# Editing a minibinder against an XRE family regulator

A tyrosine sits in the middle of this binding site, offering a ring to lean on and a hydroxyl for hydrogen bonds. It belongs to an XRE family transcriptional regulator from Termititenax aidoneus, possibly a single domain of the full protein. All structures and binding effects here are model predictions, so experiments could tell a different story.

Target sequence: MARAEEHYSPDWQVIKAVGQKIKAARLKKKLSIYKLSIYSGLNYVSISRIENGHKNLTVSTLYDLAKGLKVRAAELLV

Starting 84-residue minibinder: SLEGLLSPAEKKIVKEVKAKVEKAKKQGKPLDEDLAAELFDEAHDLVFNGGQESSLLMQVIKDFFLKVFSKNPKARKIIKKIFQ

Backbone model:
């Protein structure tokens, strides 16, 4: 477990789990990352990094993805 | 070439991407924009699973896909748009 700065500790396990849910939802809709980027307004690389657990996301970004996927944002949370 | 500047691990990823394209060709899949998007998604997965994300590696992969889809303007537009 990383203990960077006692007061700053992103939970990368949760971030990865959210990314996996986003990827699963996208694949269930049979969308490429490119199509999701168009529908959500997010760039391709950001979506790819989020899905693979390499980038944290804001609440605003989560809602943009949910809109592009036509799902409720709560379905993308763990 | 830009490919020559890649690390050995990055060169291995490029080789795997090339193999995925050759597999799709052998399966008789049309080289259209939907295949381009699918193969590009798979290439990004290889990059992130290999821990080798770099702007140089992604440029090499982009250039390779532009060559593969050279005769499909819609596919080339999608490939170029991804990196804008």
């Amino acid at each position: 477990m990383a203990r960077a700065e006692e007061h700053y500790s992103p939970d990368w396990q949760v971030i990865k789990a959210v990314g996996q849910k986003i990827k699963a939802a996208r694949l269930k809709k049979k969308l490429s990352i490119y199509k999701l980027s168009i529908y959500s307004g997010l760039n391709y690389v950001s979506i790819s990094r989020i899905e693979n657990g390499h980038k944290n996301l804001t609440v605003s970004t989560l809602y943009d993805l949910a809109k592009g996927l036509k799902v409720r944002a709560a379905e993308l949370l763990v | 070439s830009l490919e020559g500047l890649l690390s050995p691990a990055e060169k291995k990823i490029v080789k795997e991407v090339k193999a995925k394209v050759e597999k799709a060709k052998k399966q008789g899949k049309p080289l259209d924009e939907d295949l381009a998007a699918e193969l590009f998604d798979e290439a990004h997965d290889l990059v992130f699973n290999g821990g080798q994300e770099s702007s140089l590696l992604m440029q090499v992969i982009k250039d390779f896909f532009l060559k593969v889809f050279s005769k499909n303007p819609k596919a080339r537009k999608i490939i170029k748009k991804i990196f804008q």

That tyrosine is the target's Tyr44, and the binder meets it with Phe40, Asp41 and His44 from helix 2 and Ile82 from helix 4. Nearby, binder Phe48 and Ile78 make packing contacts, while Asp45 and Glu53 form salt bridges. Each step edits the baseline, meaning the best design so far.

Step 1. The edits p.Phe40Tyr and p.Glu53Asp are predicted to bind worse than the baseline. Binder Phe40 rests against target Tyr44, and Glu53, in a loop, pairs with target Arg49. With an added hydroxyl on the ring and a shorter acid, the variant has no reliable placement, and neither edit can be singled out.

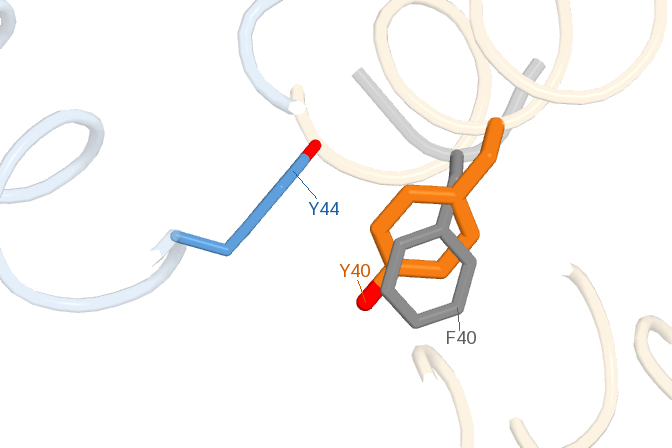
The p.Phe40Tyr edit beside target Tyr44, with the old side chain gray, the new one orange and target residues blue. Throughout, dashed lines are the polar contacts of just the one model drawn; the text follows the consensus of the predictions, so the two can differ.

Step 2. With p.Phe40Thr and p.Ile82Phe, the binder is expected to bind more weakly. Both original side chains lie against target Tyr44. One shrinks and turns polar while the other grows, which may spoil the fit around that ring, but the complex is too uncertain to show new contacts.

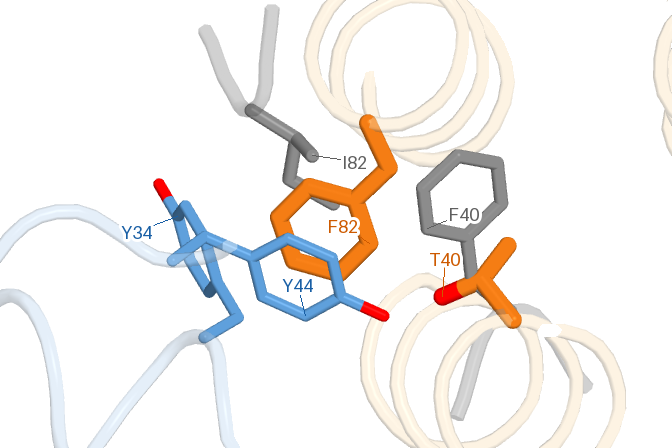
The p.Ile82Phe and p.Phe40Thr edits with target Tyr34 and Tyr44.

Step 3. Judged against the baseline, p.Asp41Gly diminishes predicted binding. Binder Asp41 forms a salt bridge with target Arg26, nestles against Ser32 and Ile33, and hydrogen bonds to Tyr44 and the Ile33 backbone. Glycine has no side chain to do this work and tends to loosen helices, either of which could explain why no dependable pose emerges.

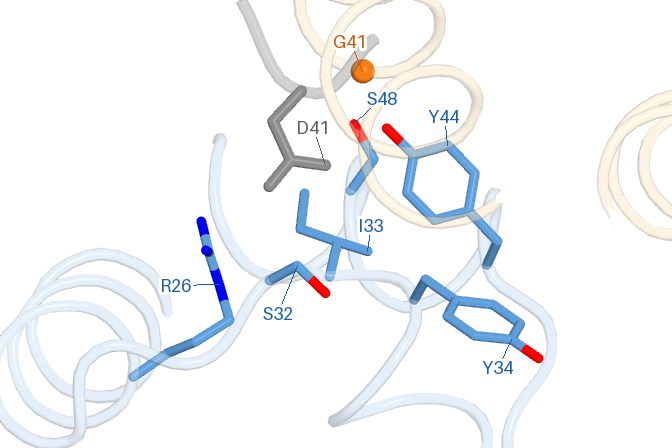
The p.Asp41Gly edit among target Arg26, Ser32, Ile33, Tyr34, Tyr44 and Ser48.

Step 4. For p.Ala37Glu, the computed verdict is strongly beneficial. Binder Ala37, in helix 2, only grazes target Ser32. Glutamate hydrogen bonds to that serine, packs against it and Tyr34, and reaches Lys35 for a salt bridge. Its length and charge seem to outweigh losses elsewhere, including binder Phe40's packing on target Tyr44. This becomes the baseline.

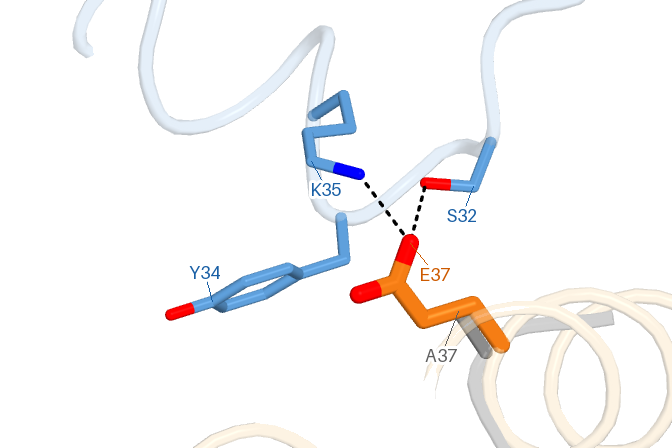
The p.Ala37Glu edit with target Ser32, Tyr34 and Lys35.

Step 5. The pair p.Glu37Asp and p.Gln84Tyr comes out far worse in prediction. Binder Asp37 keeps the hydrogen bond and salt bridge but no longer packs on target Ser32, and Asp41 loses its packing on target Ile33. At the binder's tail, Gln84 brushes target Asn43, whereas tyrosine finds no lasting partner. The shorter acid may shift helix 2, though either edit could be responsible.

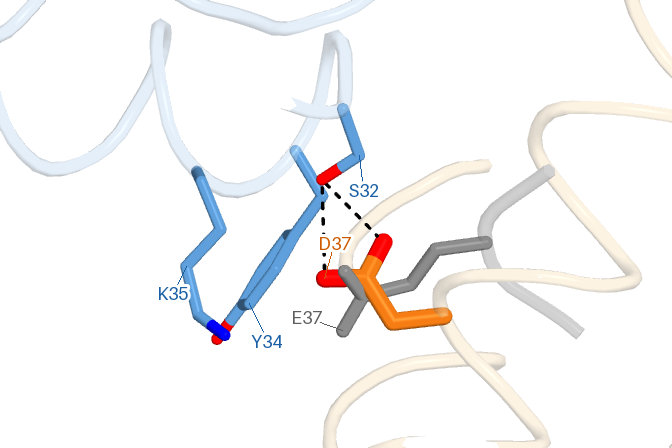
The p.Glu37Asp edit with target Ser32, Tyr34 and Lys35.

Step 6. Carrying p.Ile82Glu, the binder is modelled to bind much more weakly. Both the old and new side chains lie against target Tyr34 and Tyr44, so the partners do not change. The likely cost is holding a charge against two aromatic rings with no salt bridge to compensate.

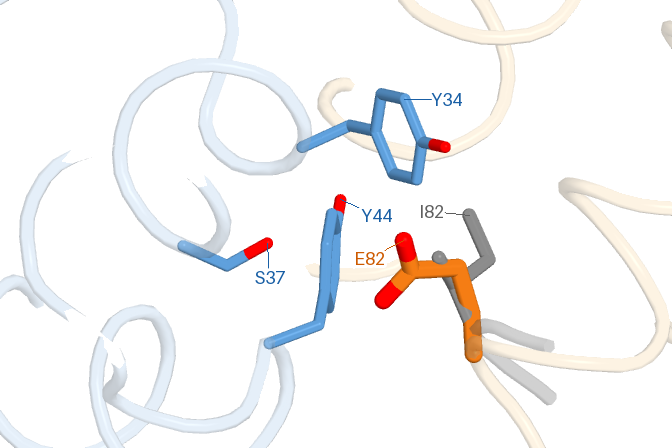
The p.Ile82Glu edit with target Tyr34, Ser37 and Tyr44.

Step 7. Relative to the baseline, p.Asn49Ser and p.Glu53Asp improve predicted binding. At the end of binder helix 2, Asn49 skims target Asn52, and serine skims both Asn52 and His54. Binder Asp53 keeps the salt bridge to target Arg49, while Asp45 now sits close to the like charge of target Glu51. These contacts do not explain the gain, which belongs to the pair. Both edits join the baseline.

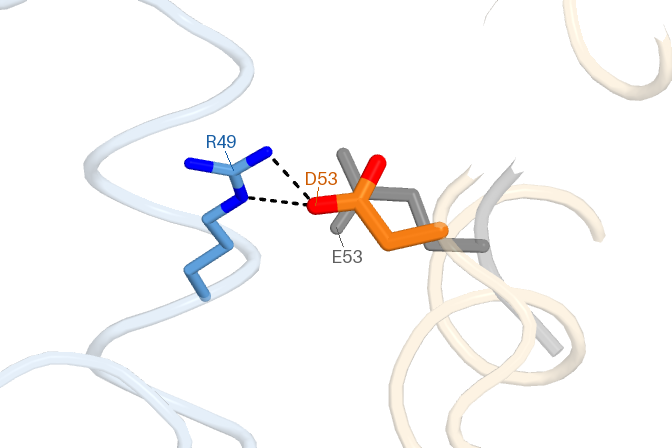
The p.Glu53Asp edit facing target Arg49.

Step 8. The predicted verdict on p.Met58Phe is strongly detrimental. Neither side chain at this helix 3 position keeps contact with the target, yet binder His44 loses its hydrogen bond to target Tyr44, and Phe48 slips off target Val45. A rigid ring may disturb the binder's own packing and shift helix 2 indirectly.

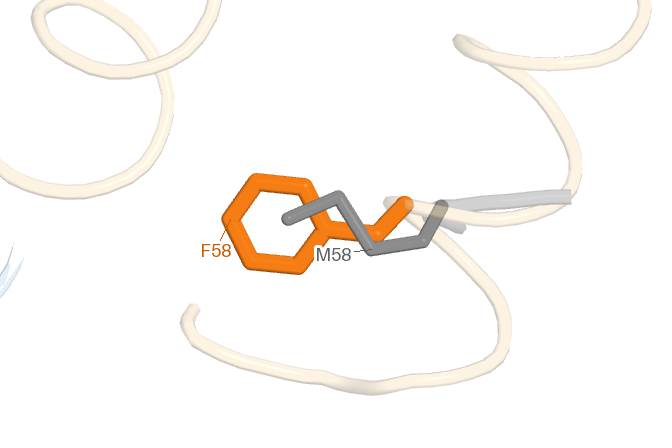
The p.Met58Phe edit, with no target residue near enough to draw.

Step 9. Together, p.Ala9Ser and p.Gly50Ser are computed to be about equivalent to the baseline. These positions, in binder helices 1 and 2, have no lasting target contact before or after, so the small polar additions probably have little to act on. Neither is kept.

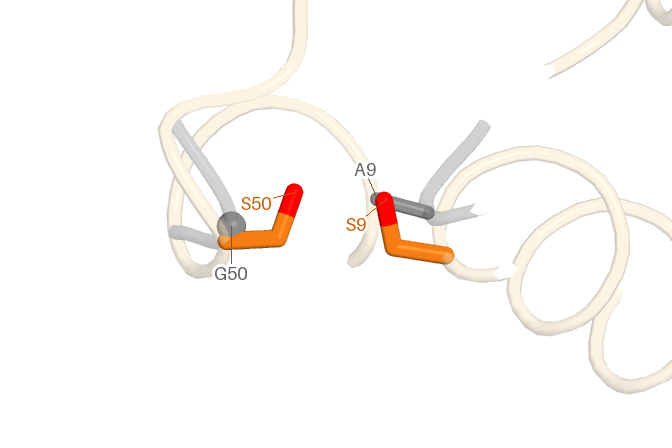
The p.Ala9Ser and p.Gly50Ser edits, with no target residue near enough to draw.

Step 10. A binder with p.Glu37Gln and p.Asp53Glu is expected to bind far more weakly. Its Gln37 preserves the contacts with target Ser32 and Tyr34 but, being neutral, loses the Lys35 salt bridge. Binder Glu53 still pairs with target Arg49. The missing charge is a plausible cause, although the second edit also undoes part of step 7.

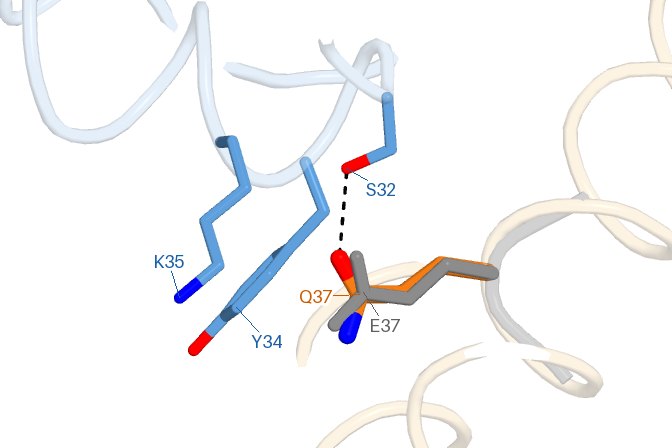
The p.Glu37Gln edit with target Ser32, Tyr34 and Lys35.

Step 11. Against the baseline, p.Asp45Asn and p.Phe48Pro sharply reduce modelled binding. Binder Asp45 pairs with target Lys23 and hydrogen bonds to Asn52, while Phe48 spreads across target Val45, Ser48, Arg49 and Asn52. The edits remove a charge and a ring, and proline may bend helix 2. No convincing pose remains to separate these effects.

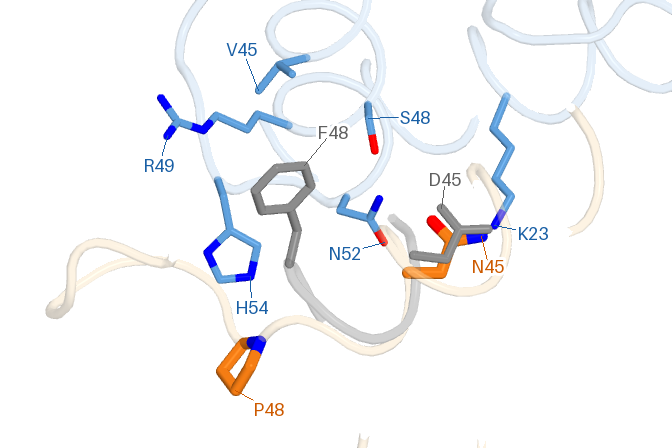
The p.Phe48Pro and p.Asp45Asn edits, overlaid on the earlier design's pose, with target Lys23, Val45, Ser48, Arg49, Asn52 and His54.

Step 12. For p.Glu37Val with p.Asp45Glu, the prediction is heavily unfavorable. Valine cannot supply binder Glu37's polar bonds to target Ser32 and Lys35. A longer acid at binder position 45 might also fit poorly between target Lys23 and Glu51. The placement is uncertain, so both ideas remain conjecture.

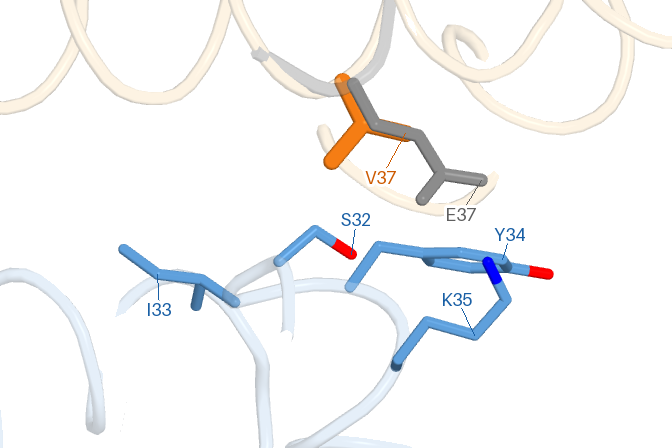
The p.Glu37Val edit, overlaid on the earlier design's pose, with target Ser32, Ile33, Tyr34 and Lys35.

Step 13. The edit p.Leu39Ile is predicted to be worse than the baseline. Neither residue holds a target contact, so the interface offers no explanation. Isoleucine branches close to the backbone and may suit binder helix 2 less well.

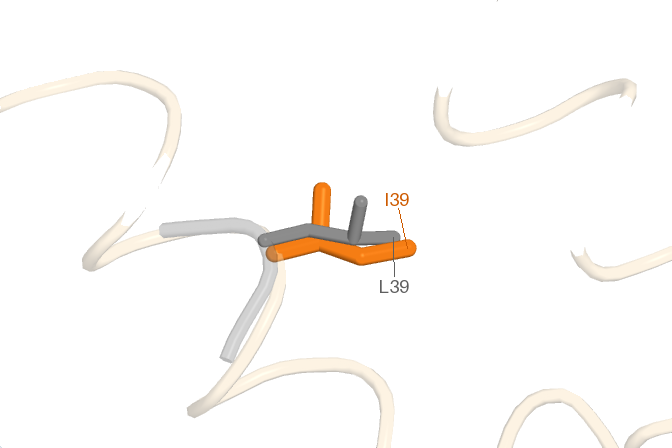
The p.Leu39Ile edit, with no target residue near enough to draw.

Step 14. With p.Glu37Asn alone, the binder is computed to bind far more weakly, and its pose becomes unreliable. Asparagine lacks both the reach and the charge that glutamate brings to target Ser32, Tyr34 and Lys35. The original alanine lacks them too and still gives a defined interface, so asparagine's poor fit to helices may add to the cost.

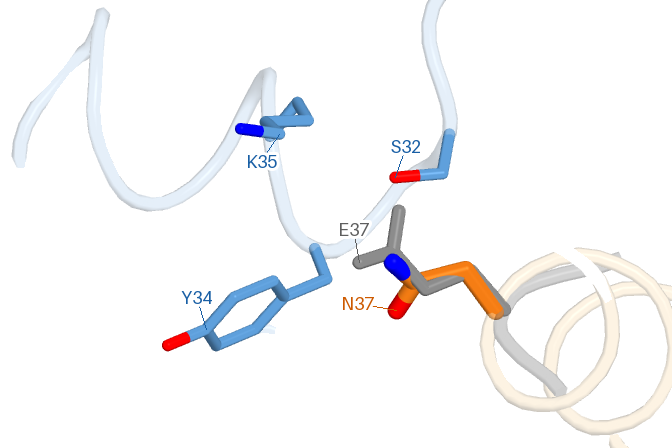
The p.Glu37Asn edit with target Ser32, Tyr34 and Lys35.

Step 15. Compared with the baseline, p.Phe48Leu lowers predicted binding. Leucine still packs on target Ser48, Arg49 and Asn52, but it misses Val45 and touches His54 without the earlier backbone hydrogen bond. New contacts elsewhere, including a salt bridge from binder Asp34 to target Lys35, do not make up the difference. The broader ring probably covers this patch better.

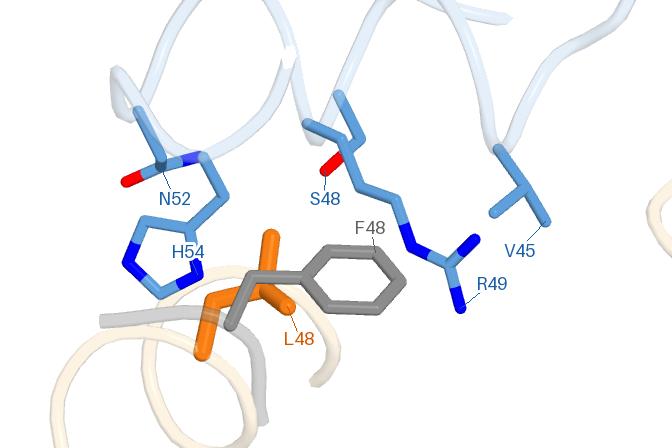
The p.Phe48Leu edit with target Val45, Ser48, Arg49, Asn52 and His54.

Step 16. The modelled verdict on p.Asp41Gly with p.Phe48Tyr is strongly detrimental. As in step 3, the acid that pairs with target Arg26 is gone and no trustworthy pose appears. That loss may be enough, so we learn little about adding a hydroxyl to binder Phe48.

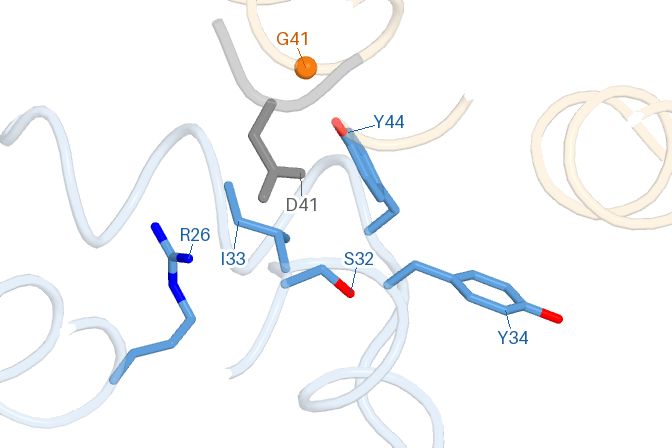
The p.Asp41Gly edit among target Arg26, Ser32, Ile33, Tyr34 and Tyr44.

Step 17. The swap p.Ile78Leu comes out far worse in prediction. Binder Ile78 leans on target Tyr34 from helix 4, whereas the leucine variant cannot be placed with confidence. The two side chains are equally large and similarly hydrophobic, which suggests that shape matters here.

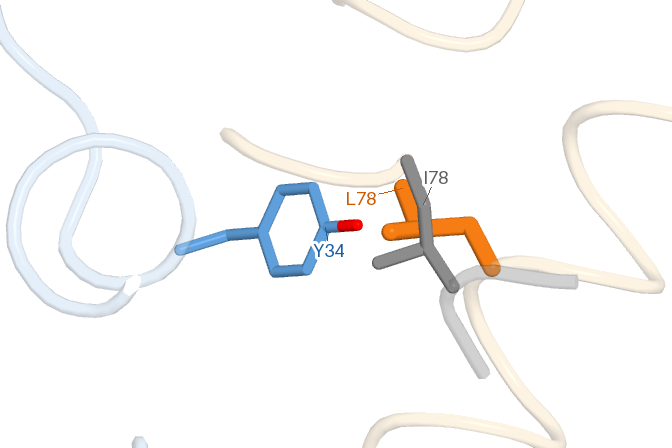
The p.Ile78Leu edit beside target Tyr34.

Step 18. Given p.Ile78Ser, the binder is expected to bind much more weakly. Serine still touches target Tyr34 but offers far less nonpolar surface, and binder Phe48 loses contact with target Val45. Taken with the leucine result, this suggests a need for both isoleucine's bulk and its branching.

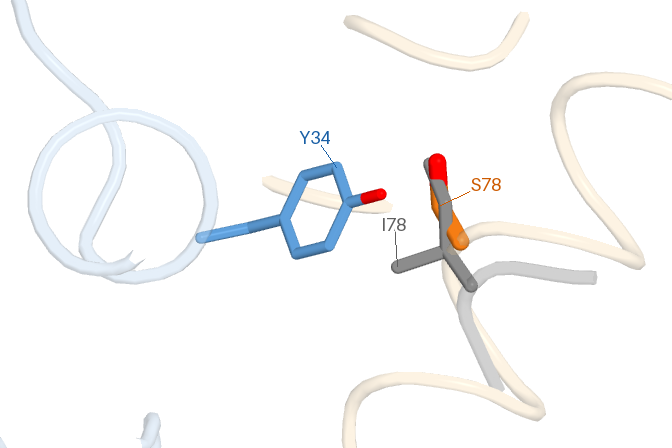
The p.Ile78Ser edit beside target Tyr34.

The best design is the baseline from step 7, carrying p.Ala37Glu, p.Asn49Ser and p.Glu53Asp. It has a confidently modelled interface and is predicted to bind far better than the start.

Final sequence: SLEGLLSPAEKKIVKEVKAKVEKAKKQGKPLDEDLAEELFDEAHDLVFSGGQDSSLLMQVIKDFFLKVFSKNPKARKIIKKIFQ

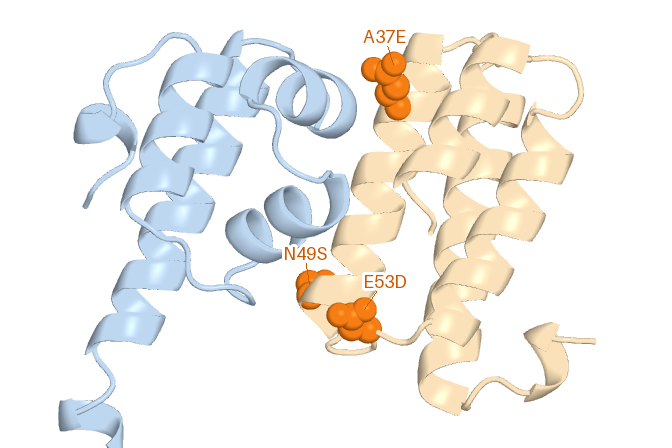
The whole final complex, with the target pale blue, the binder pale orange and the side chains that differ from the start as orange spheres.

The predictions favor a binder that meets this target's positive charges with acids. Glu37 reaches target Lys35 while engaging Ser32 and Tyr34, and Asp41 ties together target Arg26, Ile33 and Tyr44. Binder Asp45 and Asp53 pair with target Lys23 and Arg49, although neither is tested alone, and Asp53 earns its place only alongside Ser49.

Around those acids, the predictions favor well-fitted nonpolar side chains: phenylalanine at binder position 48 over target Val45, Ser48, Arg49 and Asn52, and isoleucines at 78 and 82 against target Tyr34 and Tyr44, respectively. Binder Phe40 and His44 complete the setting for Tyr44. The changes to avoid are shortening or neutralizing Glu37, stripping Asp41 of its side chain, shrinking Phe48, reshaping Ile78 and putting an acid at position 82. Even binder Leu39 and Met58, which make no lasting target contact, appear best left alone.